Client: My target is a methyltransferase FkbM domain-containing protein from Nocardioidaceae: MDDPLVHQRQLSEEARDAHLRWLITALDVDLVLDVGANRGQFGRGLREGGYAGRLVSFEPAAAPRSRLEELAAGDPAWEVRPWALGDVEGEAVLHAVDEETELGSLRESSEFGRAWKDVMSRTREERVAVRRLDAAWDELAGDAARVLLKLDTQGFDLAAFRGAGPLVQADGPVVAVLSEVACLPIYDGVPLLAEHLQEYAAAGWSLAGLYPVSFERASLRVIEHDAVLVRTPPD

My starting design is an 85-residue minibinder: MIELIKLQIKATKSFIAFLKIQKKKAEENGGEFNNFSVELYSELIEVHEDRLDLLQEALAEAEAAAGTSNAEEVANEALKRVLLR

Co-folded model of the target and the binder:
Amino acid sequence: MDDPLVHQRQLSEEARDAHLRWLITALDVDLVLDVGANRGQFGRGLREGGYAGRLVSFEPAAAPRSRLEELAAGDPAWEVRPWALGDVEGEAVLHAVDEETELGSLRESSEFGRAWKDVMSRTREERVAVRRLDAAWDELAGDAARVLLKLDTQGFDLAAFRGAGPLVQADGPVVAVLSEVACLPIYDGVPLLAEHLQEYAAAGWSLAGLYPVSFERASLRVIEHDAVLVRTPPD
Amino acid sequence: MIELIKLQIKATKSFIAFLKIQKKKAEENGGEFNNFSVELYSELIEVHEDRLDLLQEALAEAEAAAGTSNAEEVANEALKRVLLR
């Protein structure tokens, strides 16, 4: 392997995935909420890793959601919702990137984002429903008591986290959080890694792992990390 | 469980190396690089060096218990001290 950045990313992703598989067992996770599911790759990875419990995926963009629904259709414990999650109920505009749907966001792409990925200059607007997770919880919960909350919303992870309200408090059902956070401003107005970690810590969530997952090649800057969070143990 | 601990050690060492490179660039660049201050890089390095120490202790415990009837339990309890704190 001649490319050290590819090696670093593969190592980070492997370690993150192994950490999550361990956490799911260690914390007796019985429901995974897969926010920003795109084409279903996270949920598929969890199934391949042996997670057999309930999975609810949220993807507001129609095109990737169509593929997600195909994956989930053969799996009776995997449900799909066509919502973005945020802190204000309503409707918003998604800036879809048809060539690379993982880059679609409720935020406009920034000058940095467009310079980093040319495709981010070619967006299509799509109107999407926004729900608060706490408002939707009664229709999602069933018997679930121990939740892994995965956030990968391309700039709206903190909004989705705030919209979880009591679910992410000490007495709530969420026992682990995975959040993909930017170190560089891929989207206009996006909160960066330090702000994410500070808000999560103030809400009682400790950083259990931090895994760099994308890089700016010329400078070796990390663009994004995956942060694995668990509740701070009581003293 | 030993292989999970080893994987976490490898990833943590790699990330510390990246953070040190970023910190050096911040020192050369007037105190900031990649929107992080030198101080923030230092804090992250320290946290991950402490984590690395705990992982190395966990590995030593798990290796010492290898081949015993409770080896998996020892490794799992060691991981809880690192990955649930």

Where do they meet?

Consultant: Binder helix 1 lies along target Gln8 to Trp22, and the following loop reaches target Leu193 and Arg221. Helix 2 meets a target strand around Leu210, while helix 3 sits against target His19 and Trp22. All structures and binding changes here are computed, not measured.

Client: The first step pairs M1I with L83I. Both original residues touch target Trp22, and Leu83 also meets His19. Worth it?

Consultant: Probably not; binding is predicted to fall. The variant cannot be placed reliably, so contacts offer no explanation.

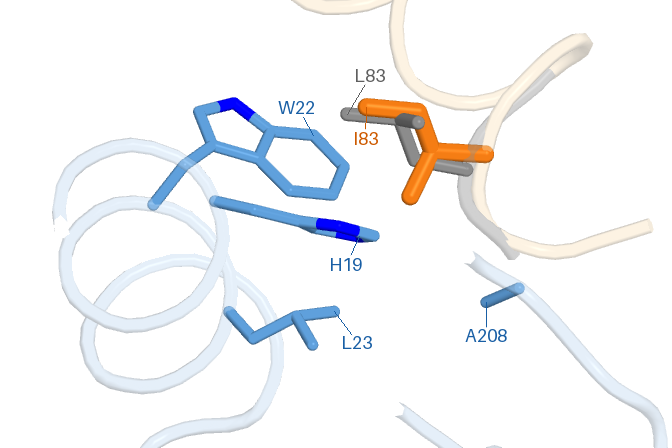
L83I near target His19, Trp22 and Ala208, with the old side chain gray, the new orange and target residues blue. The close-ups each come from a single predicted structure, whose polar contacts are dashed; some don't hold up in repeat predictions, and the text doesn't count them.

Client: What happens to binding with L83W alone, replacing that same leucine?

Consultant: It likely rises sharply, making this the best design so far. Trp83 keeps both contacts and reaches target Ala208. A broad aromatic ring probably covers the target's histidine and tryptophan better than leucine does.

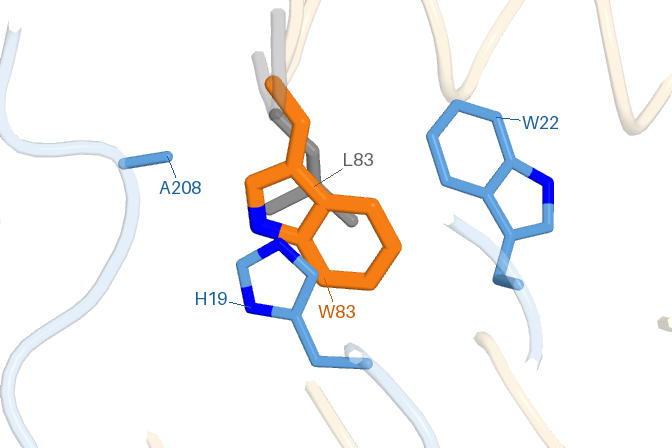
L83W beside target His19, Trp22 and Ala208.

Client: Binder Asn76 hydrogen-bonds to target Trp22. Is N76I favourable or unfavourable?

Consultant: Strongly unfavourable in the prediction, with no dependable pose. Isoleucine's side chain cannot accept a hydrogen bond from the indole NH, which may be why.

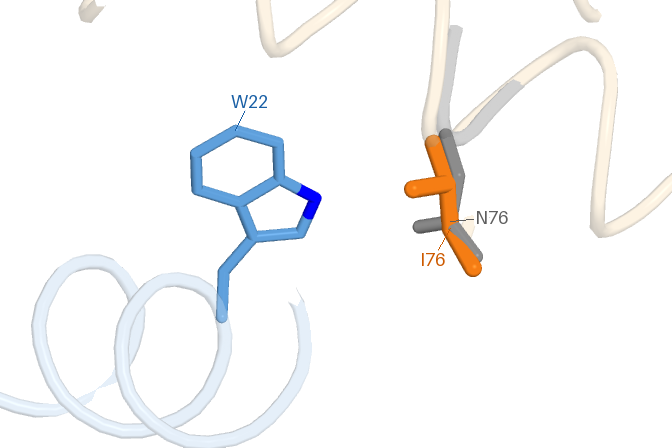
N76I beside target Trp22.

Client: Is N76L with L84F harmful or helpful? It replaces that asparagine and binder Leu84, which touches target Trp22, Leu27 and Val230.

Consultant: Very harmful, the model suggests. No convincing complex emerges. Losing the hydrogen bond could again be responsible, though the bulkier Phe84 may contribute.

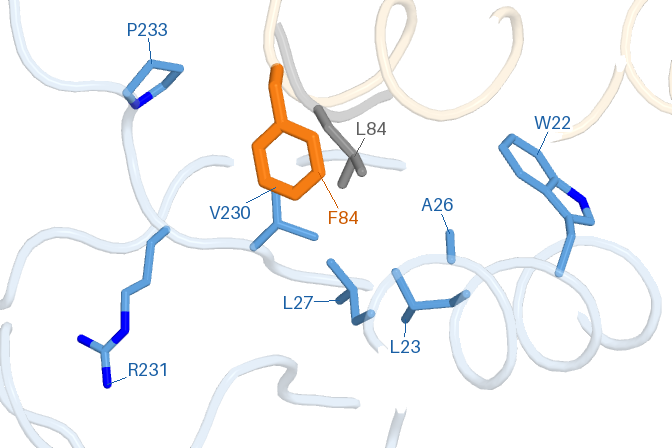
L84F among target Trp22, Leu27 and Val230.

Client: What's the likely effect of L79F with L84G? Binder Leu79, like Leu84, rests against target Trp22.

Consultant: Likely a large loss in binding. The placement is uncertain. Glycine removes a hydrophobic side chain and phenylalanine might crowd its neighbours, but their effects cannot be separated.

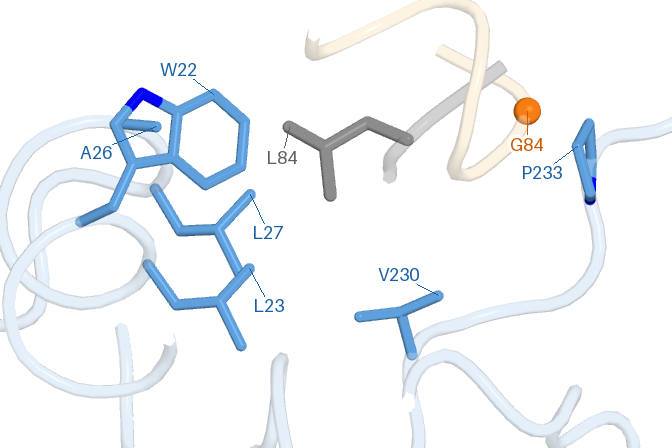
L84G near target Trp22, Leu27 and Val230.

Client: Binder Lys80 leans on target Trp22, and Trp83 on His19, Trp22 and Ala208. Would K80R with W83F make the binder stickier?

Consultant: No, binding is predicted to be about unchanged, so neither is kept. Arg80 adds a hydrogen bond to the target's Ala26 backbone. Phe83 still covers His19 and Trp22, hinting that a smaller aromatic ring can serve.

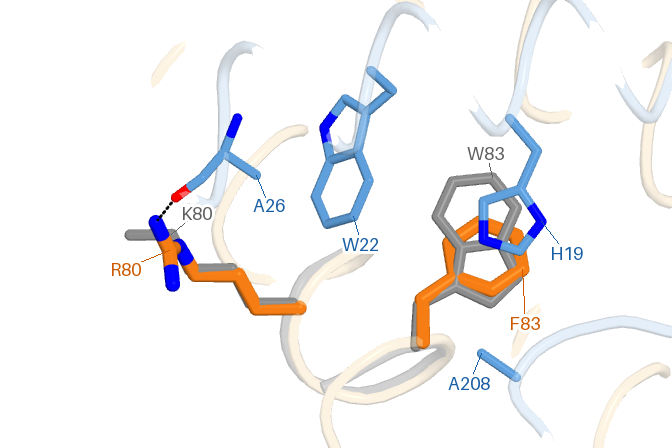
W83F and K80R with target His19, Trp22, Ala26 and Ala208.

Client: Binder Leu44 only grazes target Leu210. Is L44K worth it?

Consultant: Probably not; binding is predicted to fall steeply, and no trustworthy pose remains. A charge may be costly among the target's leucines, or may unsettle the binder's own packing.

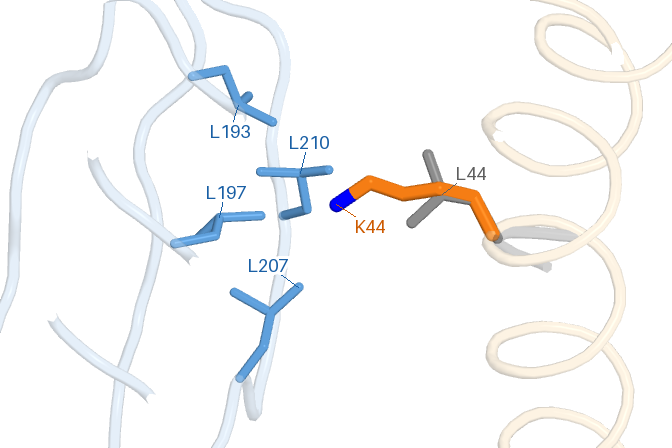
L44K laid onto the earlier design's pose, near target Leu193, Leu197, Leu207 and Leu210.

Client: Binder Val47 has no steady partner, while Arg51 hydrogen-bonds to the target's Ala208 backbone. What happens with V47F and R51Q?

Consultant: Predicted binding goes up, and both mutations carry forward. Phe47 reaches target Leu207, Gly209 and Leu210, while Gln51 preserves the backbone bond. Covering that hydrophobic strand is a plausible reason, though neither mutation is tested alone.

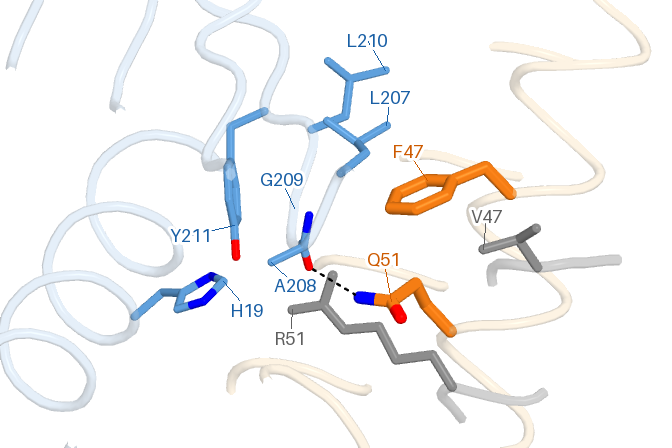
V47F and R51Q along target Leu207 to Tyr211.

Client: Is F33Y with K80R favourable? Binder Phe33 lies against target Arg221, and Lys80 against Trp22.

Consultant: It looks neutral in the model, so the design stays as it is. Tyr33 and Arg80 add hydrogen bonds to the target backbone at Ser219 and Ala26, respectively. Perhaps these merely replace bonds to water.

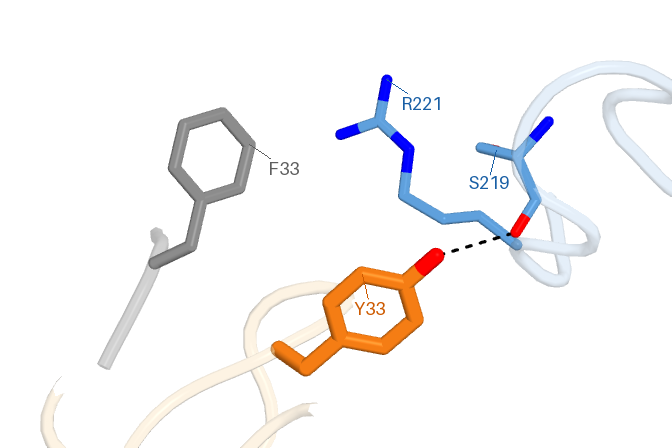
F33Y near target Ser219 and Arg221, with the old binder laid onto the new pose.

Client: Binder Gln8 touches target Ala15, hydrogen-bonding to its backbone and to Tyr211. Is Q8G harmful or helpful?

Consultant: Very harmful to predicted binding. Gly8 makes no lasting target contact, and binder Leu4 loses Trp22. Glycine probably removes a polar anchor and may also loosen helix 1.

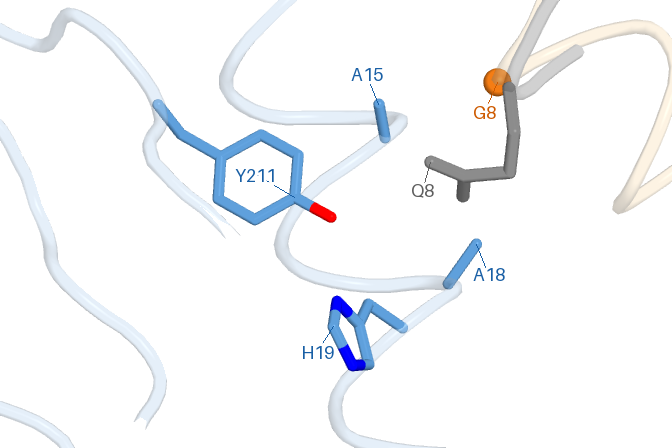
Q8G near target Ala15, Ala18, His19 and Tyr211.

Client: What's the likely effect of L7H with F15T? Binder Leu7 touches target Glu14 and Ala15; Phe15 touches target Gln8 and Pro212.

Consultant: No real change is expected, and neither is kept. His7 retains the leucine's partners, while Thr15 meets Pro212 and hydrogen-bonds to target Gln8, possibly offsetting the missing ring.

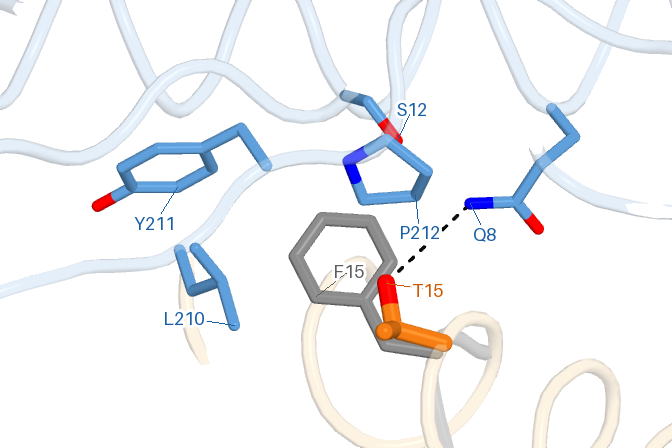
F15T near target Gln8, Leu210 and Pro212.

Client: Would F15S with N34D be stickier? Besides that phenylalanine, it replaces binder Asn34, now just brushing target Leu184 and Arg221.

Consultant: No, modelled binding holds about level, so neither carries forward. Ser15 scarcely reaches the target, while Asp34 contacts Leu184 and forms a salt bridge with Arg221. A loss and a gain may cancel.

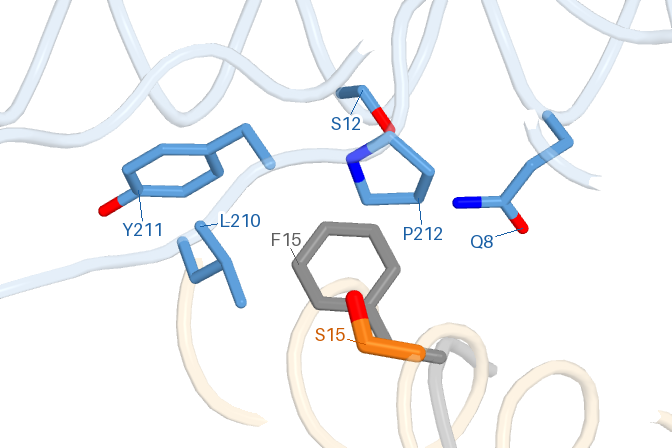
F15S near target Gln8, Leu210 and Pro212.

Client: Is N34W with W83A worth it? That replaces the same asparagine and the binder's ring against target His19 and Trp22.

Consultant: Probably not; a large drop is predicted. Trp34 lies against target Arg221. Ala83 still touches both target rings, but with far less surface, which I suspect matters, although Trp34 could share the blame.

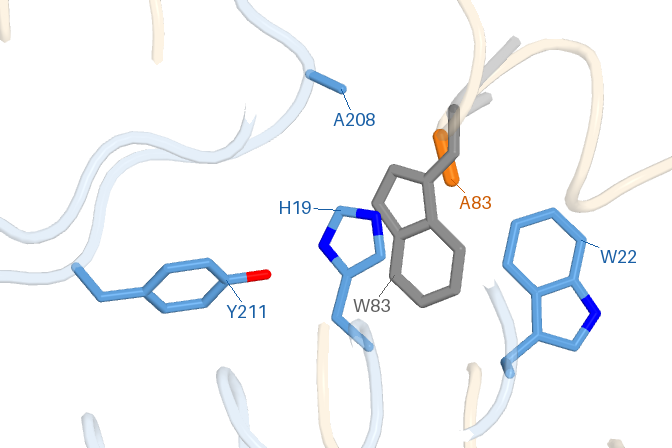
W83A near target His19, Trp22, Ala208 and Tyr211.

Client: What happens with Q51M and W83L? Binder Gln51 bonds to the target's Ala208 backbone, and Trp83 covers those same rings.

Consultant: Expected binding goes far down. Met51 cannot donate that hydrogen bond and hardly meets the target. Leu83 keeps both partners and bonds to His19 through its own backbone. The reverse swap in step two suggests that losing tryptophan explains at least part of the drop.

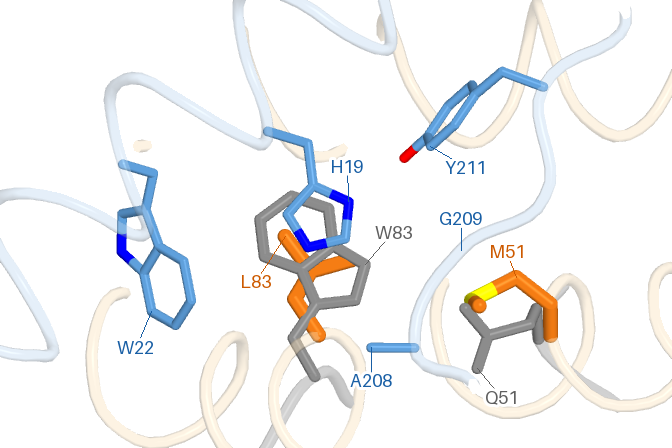
W83L and Q51M near target His19, Trp22, Ala208 and Gly209.

Client: Is K80P favourable or unfavourable, given that binder Lys80 rests on target Trp22?

Consultant: Unfavourable, by prediction. Pro80 still touches Trp22, but binder Asn76 loses its hydrogen bond there. Proline lacks the backbone NH that a helix uses, so it probably distorts helix 3.

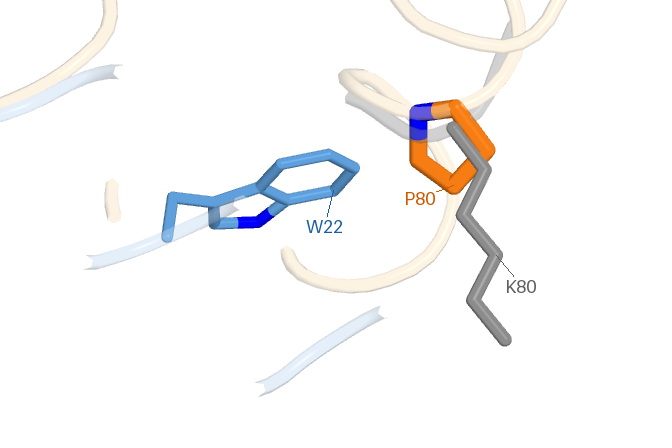
K80P beside target Trp22.

Client: Binder Leu4 touches target Ala18 and Trp22, and Phe36 touches target Cys183. Is L4M with F36I harmful or helpful?

Consultant: Helpful, the prediction says, and both join the best design so far. Met4 keeps the same partners, Ile36 meets target Leu193, and binder Asn34 regains a hydrogen bond to the target's Val222 backbone. The loop may sit better, or flexible methionine may fit more closely.

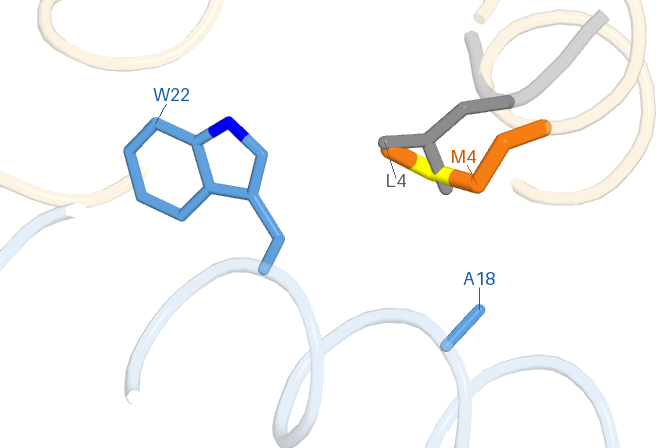
L4M beside target Ala18 and Trp22.

Client: What's the likely effect of H48I with L84V? Binder His48 skims target Leu210, while Leu84 contacts target Trp22, Leu27 and Val230.

Consultant: No real change in computed binding, so neither is kept. Ile48 has no stable target contact, and Val84 loses only Val230, suggesting that these edge contacts matter little.

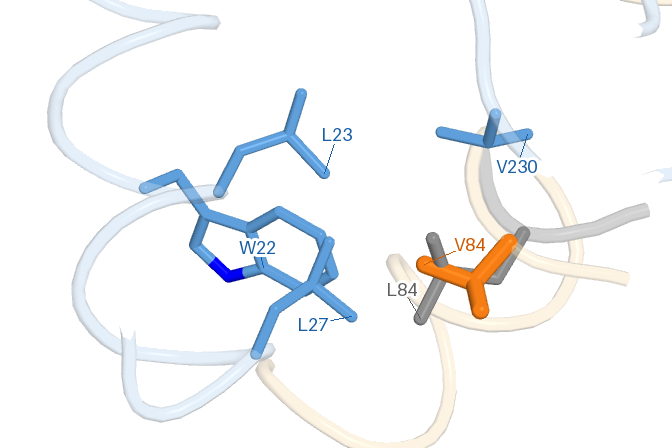
L84V among target Trp22, Leu23, Leu27 and Val230.

Client: Which design is best overall?

Consultant: The one carrying L4M, F36I, V47F, R51Q and L83W. It is predicted to bind far better than the start, with a confidently modelled interface: MIEMIKLQIKATKSFIAFLKIQKKKAEENGGEFNNISVELYSELIEFHEDQLDLLQEALAEAEAAAGTSNAEEVANEALKRVWLR

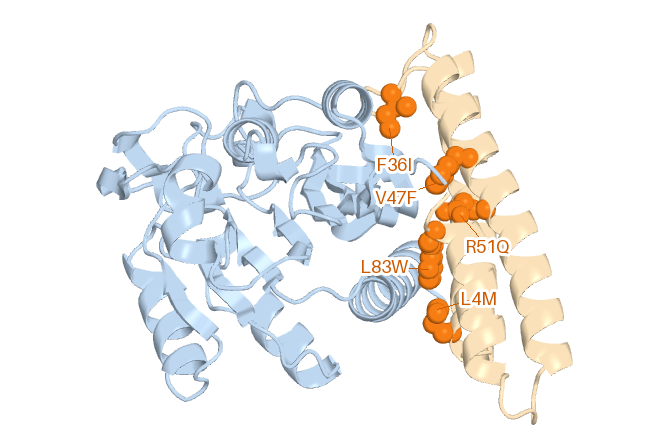
The final complex, with the target pale blue, the binder pale orange and side chains that differ from the start as orange spheres.

Client: So what does this target want from a binder?

Consultant: The predictions favour surrounding target Trp22, with an aromatic residue at binder position 83, a hydrogen-bonding Asn76, and aliphatic side chains at 4, 79 and 84. Tryptophan at 83 has the clearest support. Along the target strand from Leu207 to Leu210, they favour hydrophobic binder residues, Leu44 and Phe47, with Ile36 on target Leu193, though the evidence for 4, 36 and 47 comes from paired mutations. Binder positions 8 and 51 seem to need polar side chains that reach the target backbone.

Binder positions 7, 15, 33 and 48 look more tolerant. The predictions argue against lysine at 44, glycine at 8, proline at 80, and aliphatic side chains at 76 or 83.